# A minibinder for a Flavobacteriales adhesin E-like protein

The surface this binder covers is a stretch of β-sheet bordered by loops and a helix, where hydrophobic side chains lie among polar and charged ones. It belongs to a surface-adhesin protein E-like domain-containing protein from Flavobacteriales.

Target: MKKLFLIMFFFMTTFSFSQSNDNFTYLCTVSDNKESEYYFYIEKVNYNSKEVWIKKIEPEKTVKNKKGKYIKTGGKEILQFMSINCSEYEFDVKQTISYDRNGNVIKNDTSQNYGNKVVPGSVMAGIFEGVCSE

Starting binder: MKPRDRFILAVMARAAGGEEMSQEEYRRVMAALEEALEDPDLPEELDRRFFSFYMSLELKYRPANQ

Predicted starting complex, target first:
Amino acid sequence: MKKLFLIMFFFMTTFSFSQSNDNFTYLCTVSDNKESEYYFYIEKVNYNSKEVWIKKIEPEKTVKNKKGKYIKTGGKEILQFMSINCSEYEFDVKQTISYDRNGNVIKNDTSQNYGNKVVPGSVMAGIFEGVCSE
Amino acid sequence: MKPRDRFILAVMARAAGGEEMSQEEYRRVMAALEEALEDPDLPEELDRRFFSFYMSLELKYRPANQ
Repeated sequence: MKKLFLIMFFFMTTFSFSQSNDNFTYLCTVSDNKESEYYFYIEKVNYNSKEVWIKKIEPEKTVKNKKGKYIKTGGKEILQFMSINCSEYEFDVKQTISYDRNGNVIKNDTSQNYGNKVVPGSVMAGIFEGVCSE
Repeated sequence: MKPRDRFILAVMARAAGGEEMSQEEYRRVMAALEEALEDPDLPEELDRRFFSFYMSLELKYRPANQ
């Protein structure tokens, strides 16, 4: 009884610590040529699709340029609003927003991109696993 | 219009038609997009379209497990 109760309490506590961002769920970090952290937030669930915000964060880094000076790069946040169809493995991008490191909007594009198929092993495949398991 | 920009637009048209690309093609078009988005002479309309395509293409083709 007490051991089972403690296990449940520990599980609840661990889950709470993994939720550091408001509304967004951490998905993964990709470290190839541009380090990026990806998060998602399911805003709405429809009959055939889910409306999802994807957040990409490029952490700010201090690097040495060709002249030997230290400069700051990255520090950008990108949000993409999309419709995800879990049954057809397709998604539509409806909006893309870019913010600078101070939180100012740099770009806001509402051009829509429809009928995208999920490529195995991609970031989007990981998003589908997180979004469509719920 | 620069040959680079015409190439990007052609890839966008094929993608809109549902064509998939290889990782090699992805890397090639992403390099072109990165160059175009840094070009101060890029028309504003193309800048918006290329930026949105770049971000969506990255989500679709960038490997998640590194």

The 66-residue binder meets it mainly through its third helix and the tail that follows. All structures and binding effects here are computed, not measured. Each variant is built on and compared with the baseline, the best design so far.

## D47R and R62G

Binder Asp47 pairs with target Lys107, while Arg62 in the tail engages target Asp32, Tyr38 and their neighbours. The variant is predicted to be less able to bind. No reliable pose emerges; either lost salt bridge could contribute.

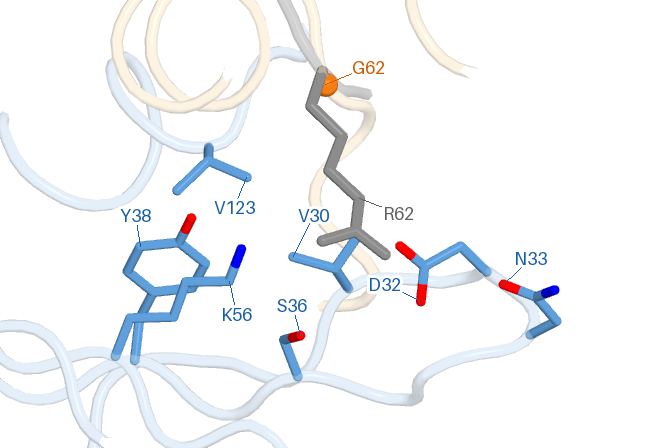
R62G near target Asp32 and Tyr38, with the old side chain gray, the new one orange and target residues blue. Each close-up shows one of several predicted models, with close polar atoms joined by dashes; the text counts only contacts that most of the models share.

## L59F and Q66L

Binder Leu59, in helix 3, rests against target Tyr38, Ile54 and Gln80, and the terminal Gln66 against target Asp32. This variant is expected to bind more loosely. Its placement is uncertain. Phenylalanine may crowd the leucine's site, though neither edit is tested alone.

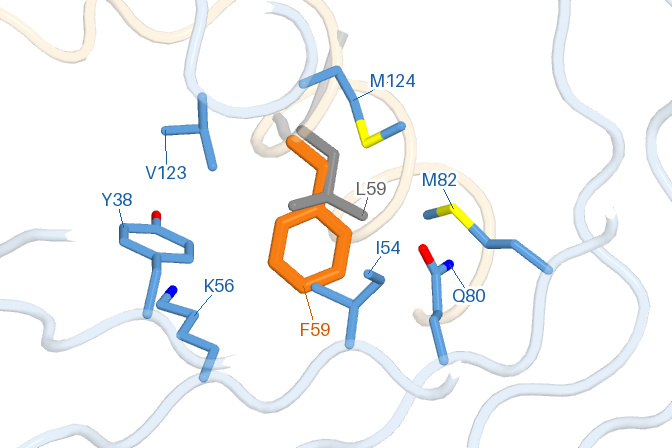
L59F among target Tyr38, Ile54 and Gln80.

## E34L and E58I

Binder Glu34, in helix 2, pairs with target Lys34; Glu58, in helix 3, pairs with target Lys56 and hydrogen-bonds to Tyr38. The binder ends up with far worse predicted binding. It has no dependable pose, perhaps because hydrocarbon replaces two carboxylates that face lysines.

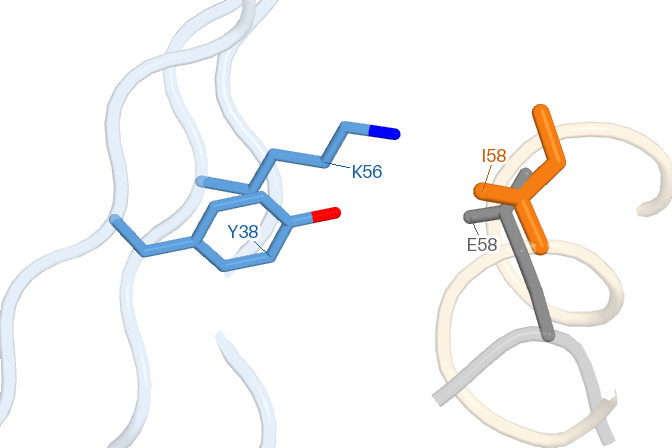
E58I beside target Tyr38 and Lys56.

## R14A

Binder Arg14, in helix 1, makes no lasting target contact. Carrying R14A, the binder outperforms the baseline in modelled binding, and the edit is kept. Alanine makes no steady contact either, so the interface does not explain the gain.

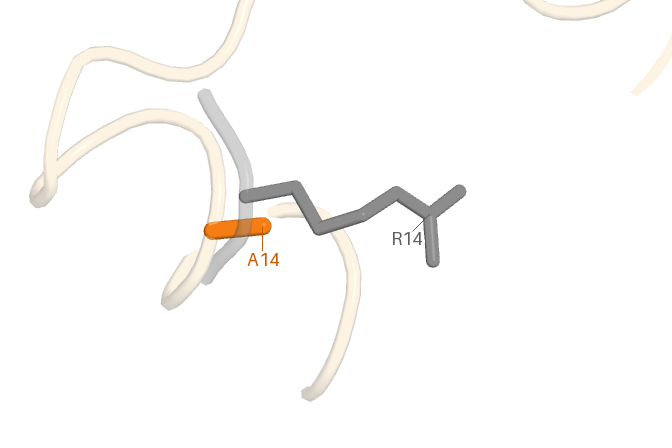
R14A, with no target residue near enough to draw.

## S56F

Binder Ser56, in helix 3, hydrogen-bonds to target Gln80. S56F is predicted to benefit binding and joins the baseline. The ring lies against target Phe91 and Asn116, while binder Phe51 gains target Ile78 and binder Lys60 loses Phe91. Covering an aromatic patch probably outweighs the lost hydrogen bond.

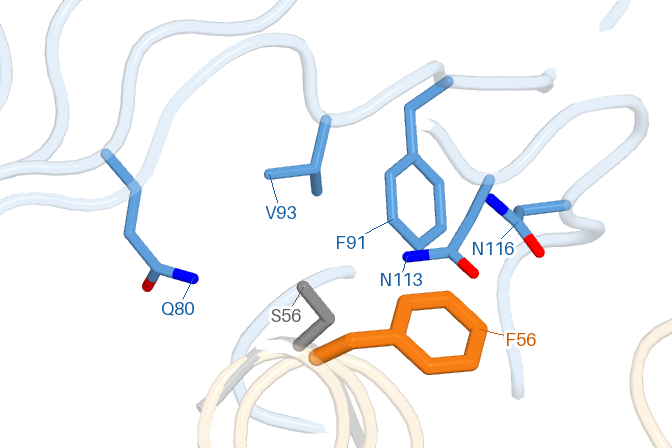
S56F near target Gln80, Phe91 and Asn116.

## A64G

Ala64, in the binder's tail, shares a backbone hydrogen bond with target Gly121. The edit leaves computed binding essentially unaltered and is not kept. Glycine preserves the bond, suggesting that the methyl adds little, although binder Met55 loses touch with target Thr96.

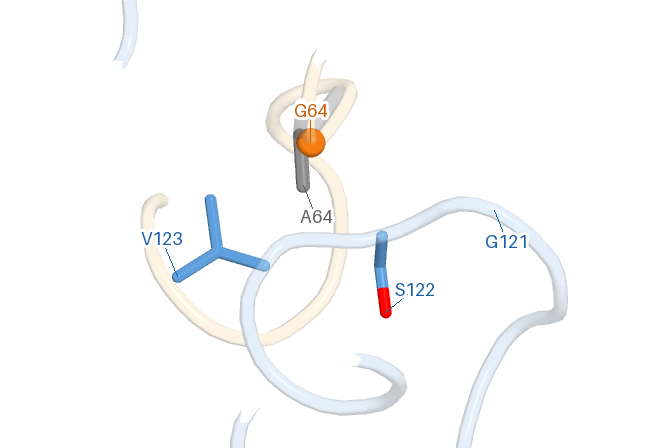
A64G beside target Gly121, Ser122 and Val123.

## M55K and F56S

Binder Met55 lies on target Ile78, Gln80 and Thr96, and Phe56 on target Phe91 and Asn116. These edits are expected to leave the binder far less able to bind. No trustworthy pose results. Undoing S56F probably costs packing, and a charge at the methionine's site may add to the loss.

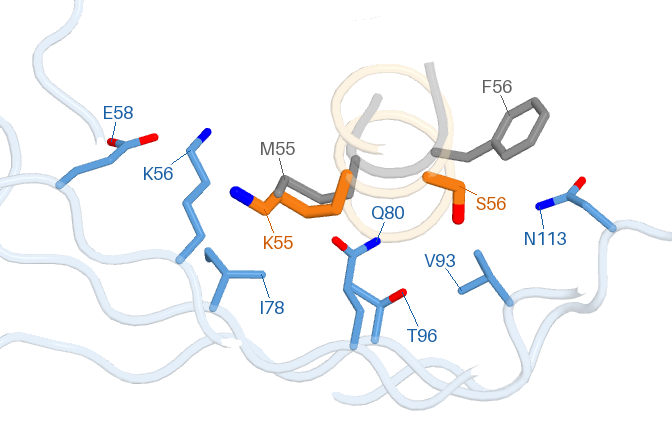
M55K and F56S laid onto the earlier pose, near target Ile78, Gln80 and Thr96.

## R62G

Binder Arg62 lies against target Val30 and Val123, pairs with Asp32, and hydrogen-bonds to Ser36, Tyr38 and the Lys34 backbone. With R62G alone, predicted binding is far looser. Only the backbone bond to target Val123 survives, implying that arginine anchors the tail with both its aliphatic stem and its charged tip.

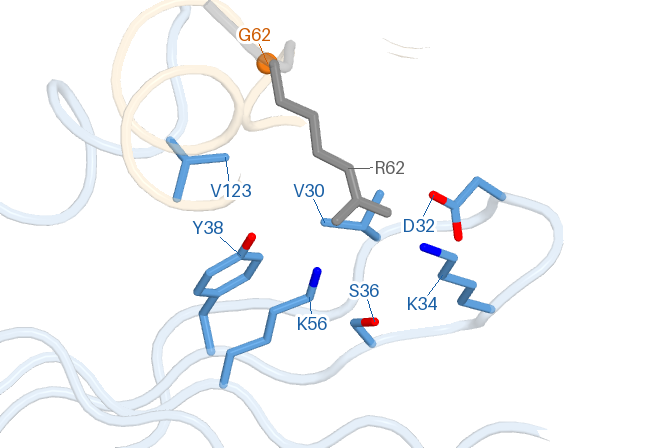
R62G among target Val30, Asp32, Ser36 and Tyr38.

## F56D and P63S

Binder Phe56 covers target Phe91 and Asn116, while Pro63 in the tail grazes target Val30 and Gly121 to Val123. Modelled binding ends up far worse. The pose is unresolved; a carboxylate at an aromatic patch and a floppier tail are both plausible causes.

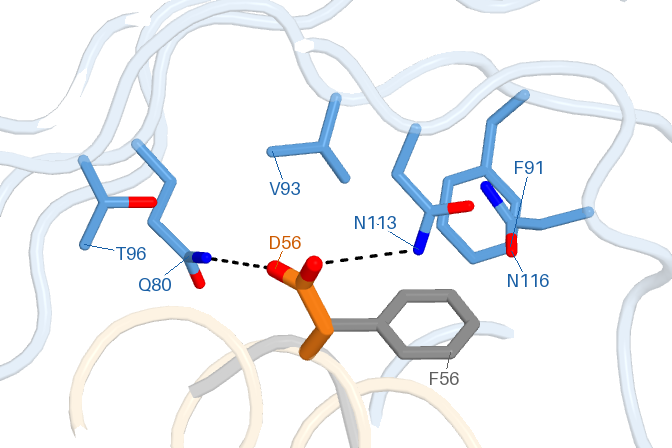
F56D near target Phe91, Asn113 and Asn116.

## E34D and K60G

Binder Glu34 pairs with target Lys34; Lys60, late in helix 3, touches target Val119 and has a backbone hydrogen bond to Ser122. This variant falls far below the baseline in predicted binding. It cannot be placed reliably. Aspartate may reach less well, and glycine may fray the helix.

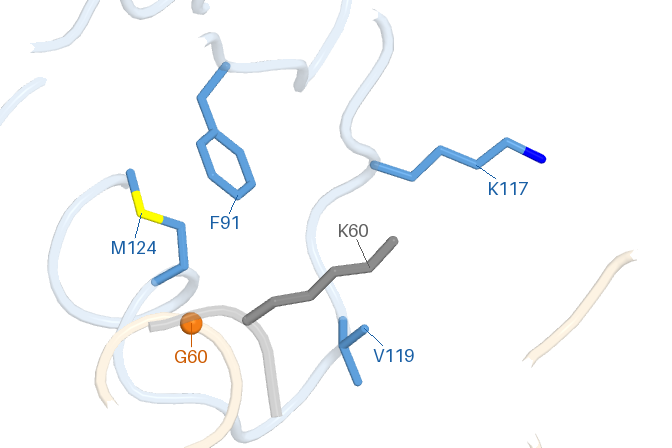
K60G laid onto the earlier pose, near target Phe91 and Val119.

## L37F and N65M

Binder Leu37, in helix 2, brushes target Lys107, and Asn65, in the tail, brushes target Ser31. The pair is predicted to be detrimental to binding. Neither new residue holds a contact. Binder Arg62 gains a hydrogen bond to the target's Val30 backbone, but binder Glu34 loses its salt bridge, which may matter more.

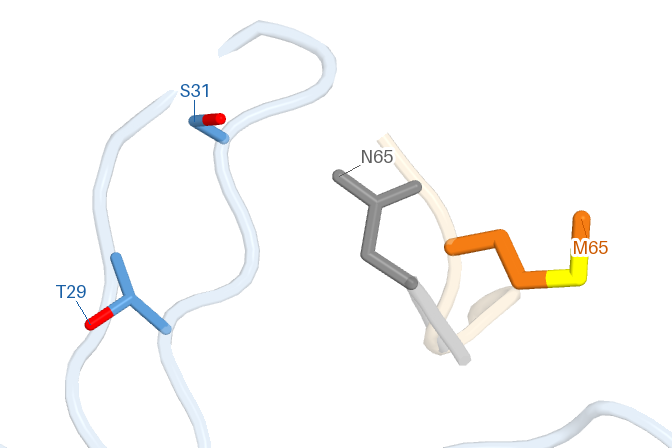
N65M beside target Thr29 and Ser31.

## P63D

Binder Pro63 lightly touches target Val30 and Gly121 to Val123. P63D produces weaker computed binding. Aspartate skims only Val30 and Gly121; proline's rigidity may help to position the neighbouring binder Arg62.

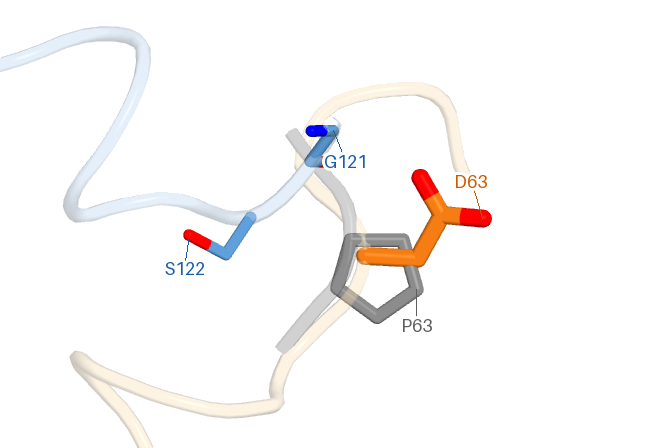
P63D beside target Gly121 and Ser122.

## Q66V

In this baseline, binder Gln66 has no persistent partner. Q66V is predicted to leave the binder less able to bind. Valine finds no partner either, so the contacts offer no explanation.

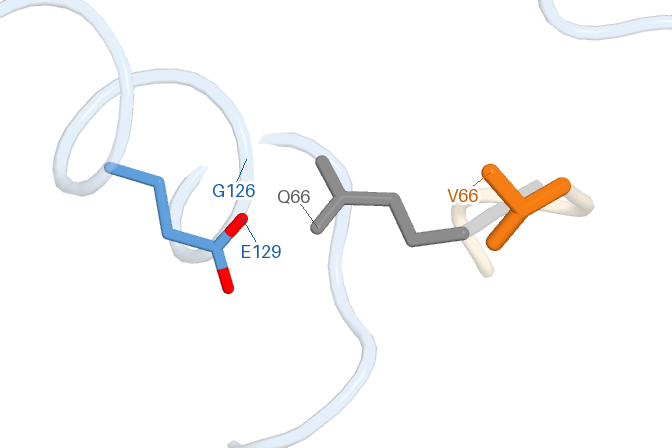
Q66V near target Gly126 and Glu129.

## R48V

Binder Arg48, in helix 3, leans on target Asp109. The variant is expected to bind much like the baseline and is not carried forward. Valine keeps that contact, and binder Lys60 regains target Phe91, so the charge seems dispensable here.

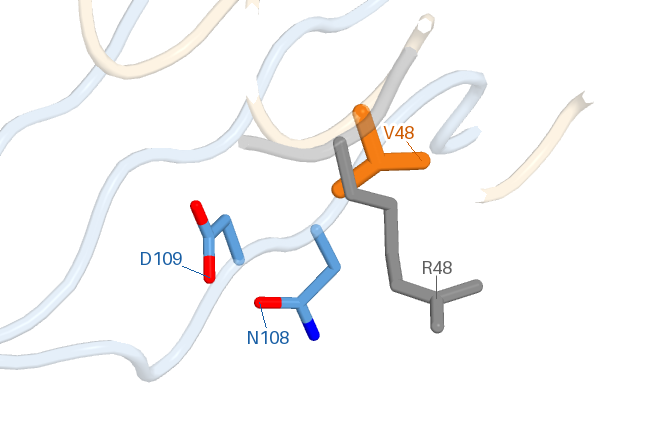
R48V beside target Asn108 and Asp109.

## E58Q and A64L

Binder Glu58 bonds to target Tyr38 and Lys56 but lies near the target's own Glu58; binder Ala64 has its backbone bond to target Gly121. The binder ends up with better predicted binding, and both edits are kept. Gln58 hydrogen-bonds to target Lys56, Leu64 adds packing against target Cys28 and Val123, and binder Lys60 regains target Phe91. Eased charge repulsion, added hydrophobic contact or both could be responsible.

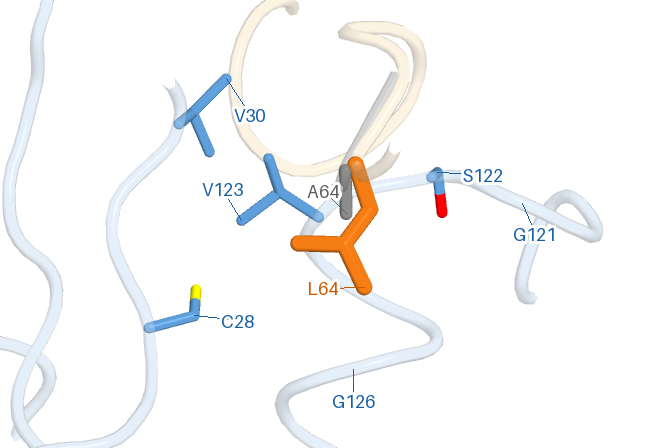
A64L among target Cys28, Gly121 and Val123.

## Q58L

Binder Gln58 hydrogen-bonds to target Lys56. With Q58L, the binder underperforms the baseline in modelled binding. Leucine only grazes target Lys56 and Val123, and binder Arg62 loses its bond to target Tyr38. The site appears to prefer a hydrogen-bond acceptor.

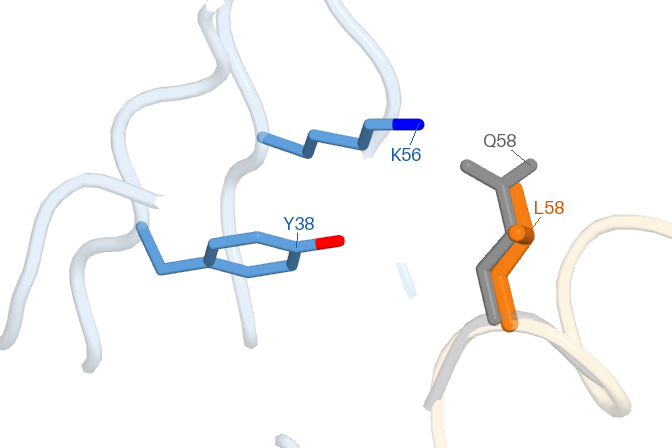
Q58L beside target Tyr38 and Lys56.

## E34I

Binder Glu34 now makes only glancing contact with target Lys34. E34I is predicted to be highly detrimental to binding. No reliable pose remains. So faint a contact does not explain the loss, though longer-range attraction or the binder's fold may be involved.

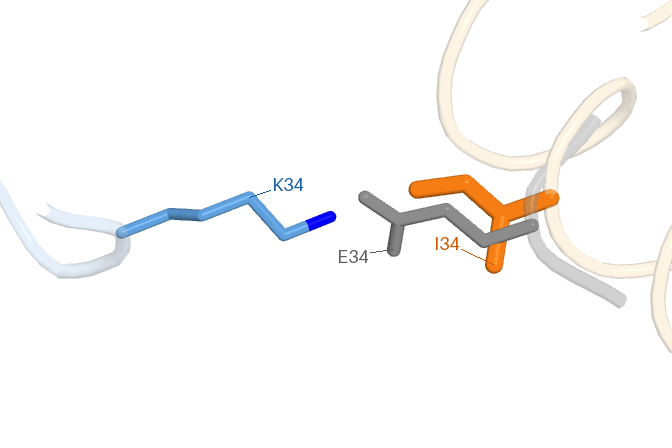
E34I laid onto the earlier pose, beside target Lys34.

## S52H and Q58R

Binder Ser52, in helix 3, nestles against target Asp109 and hydrogen-bonds to it, while Gln58 bonds to target Lys56. These edits produce far weaker computed binding. The placement is uncertain: histidine may be too bulky, and arginine may repel the lysine.

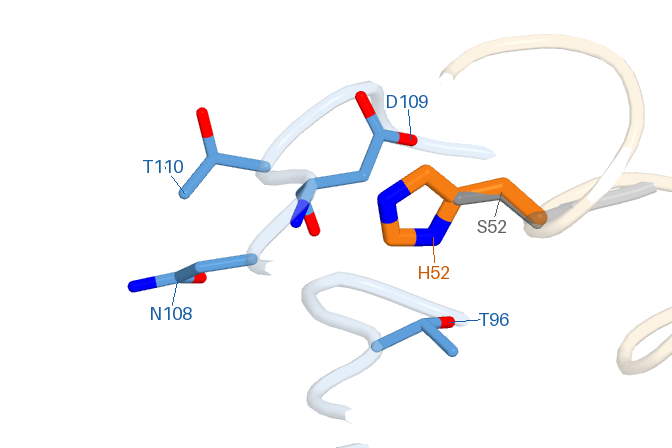
S52H laid onto the earlier pose, near target Thr96 and Asp109.

## R48S and K60W

Binder Arg48 now forms a salt bridge with target Asp109, and Lys60 lies along target Phe91 and Val119. The variant is predicted to be far less able to bind. It lacks a dependable pose. The earlier tolerance of R48V casts suspicion on tryptophan's bulk, but neither edit is isolated.

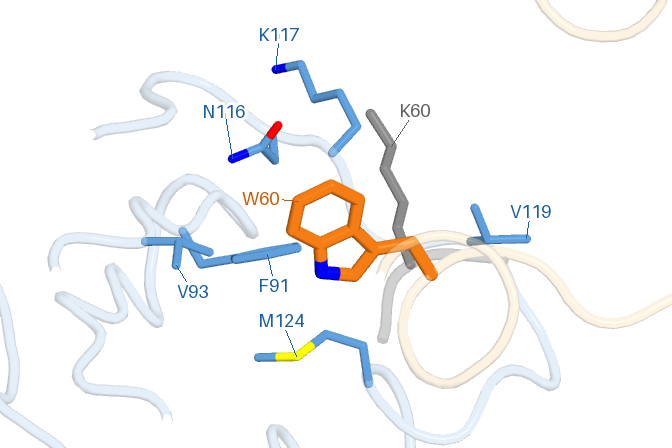
K60W among target Phe91, Asn116 and Val119.

## The final design

The best design carries R14A, S56F, E58Q and A64L. It is predicted to bind far better than the start, through a confidently modelled interface.

Final binder: MKPRDRFILAVMAAAAGGEEMSQEEYRRVMAALEEALEDPDLPEELDRRFFSFYMFLQLKYRPLNQ

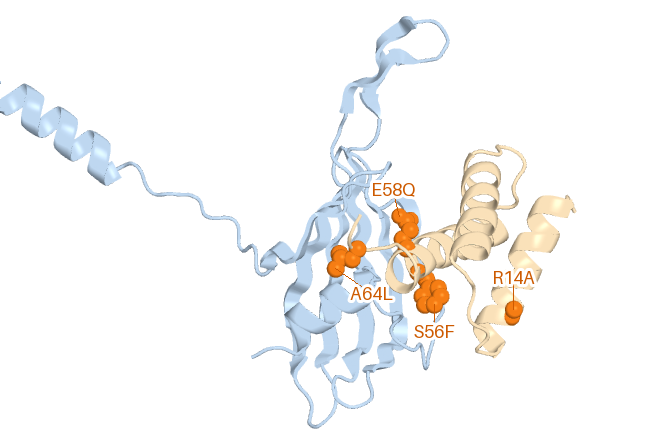
The final complex, with the target pale blue, the binder pale orange and the changed side chains as orange spheres.

## What this target wants

The predictions favor a helix that lays hydrophobic side chains on the target's sheet: binder Phe51 and Met55 on target Ile78 and Thr96, Phe56 on target Phe91, and Leu59 on target Gln80. In the binder's tail they favor arginine at 62, proline at 63 and possibly leucine at 64, with backbone bonds to target Gly121 and Val123.

Around this core, they favor a hydrogen-bond acceptor at binder position 58 and keeping Glu34. Paired edits suggest, less firmly, an acid at 47, a small polar residue at 52 and lysine's long, slender chain at 60. Binder Ala14 and Gln66 are also preferred, despite lacking steady contacts.

The predictions disfavor removing the binder's Arg62 side chain, making position 34 or 58 hydrophobic and, more tentatively, putting charge at 55 or 56 or larger rings at 52, 59 or 60.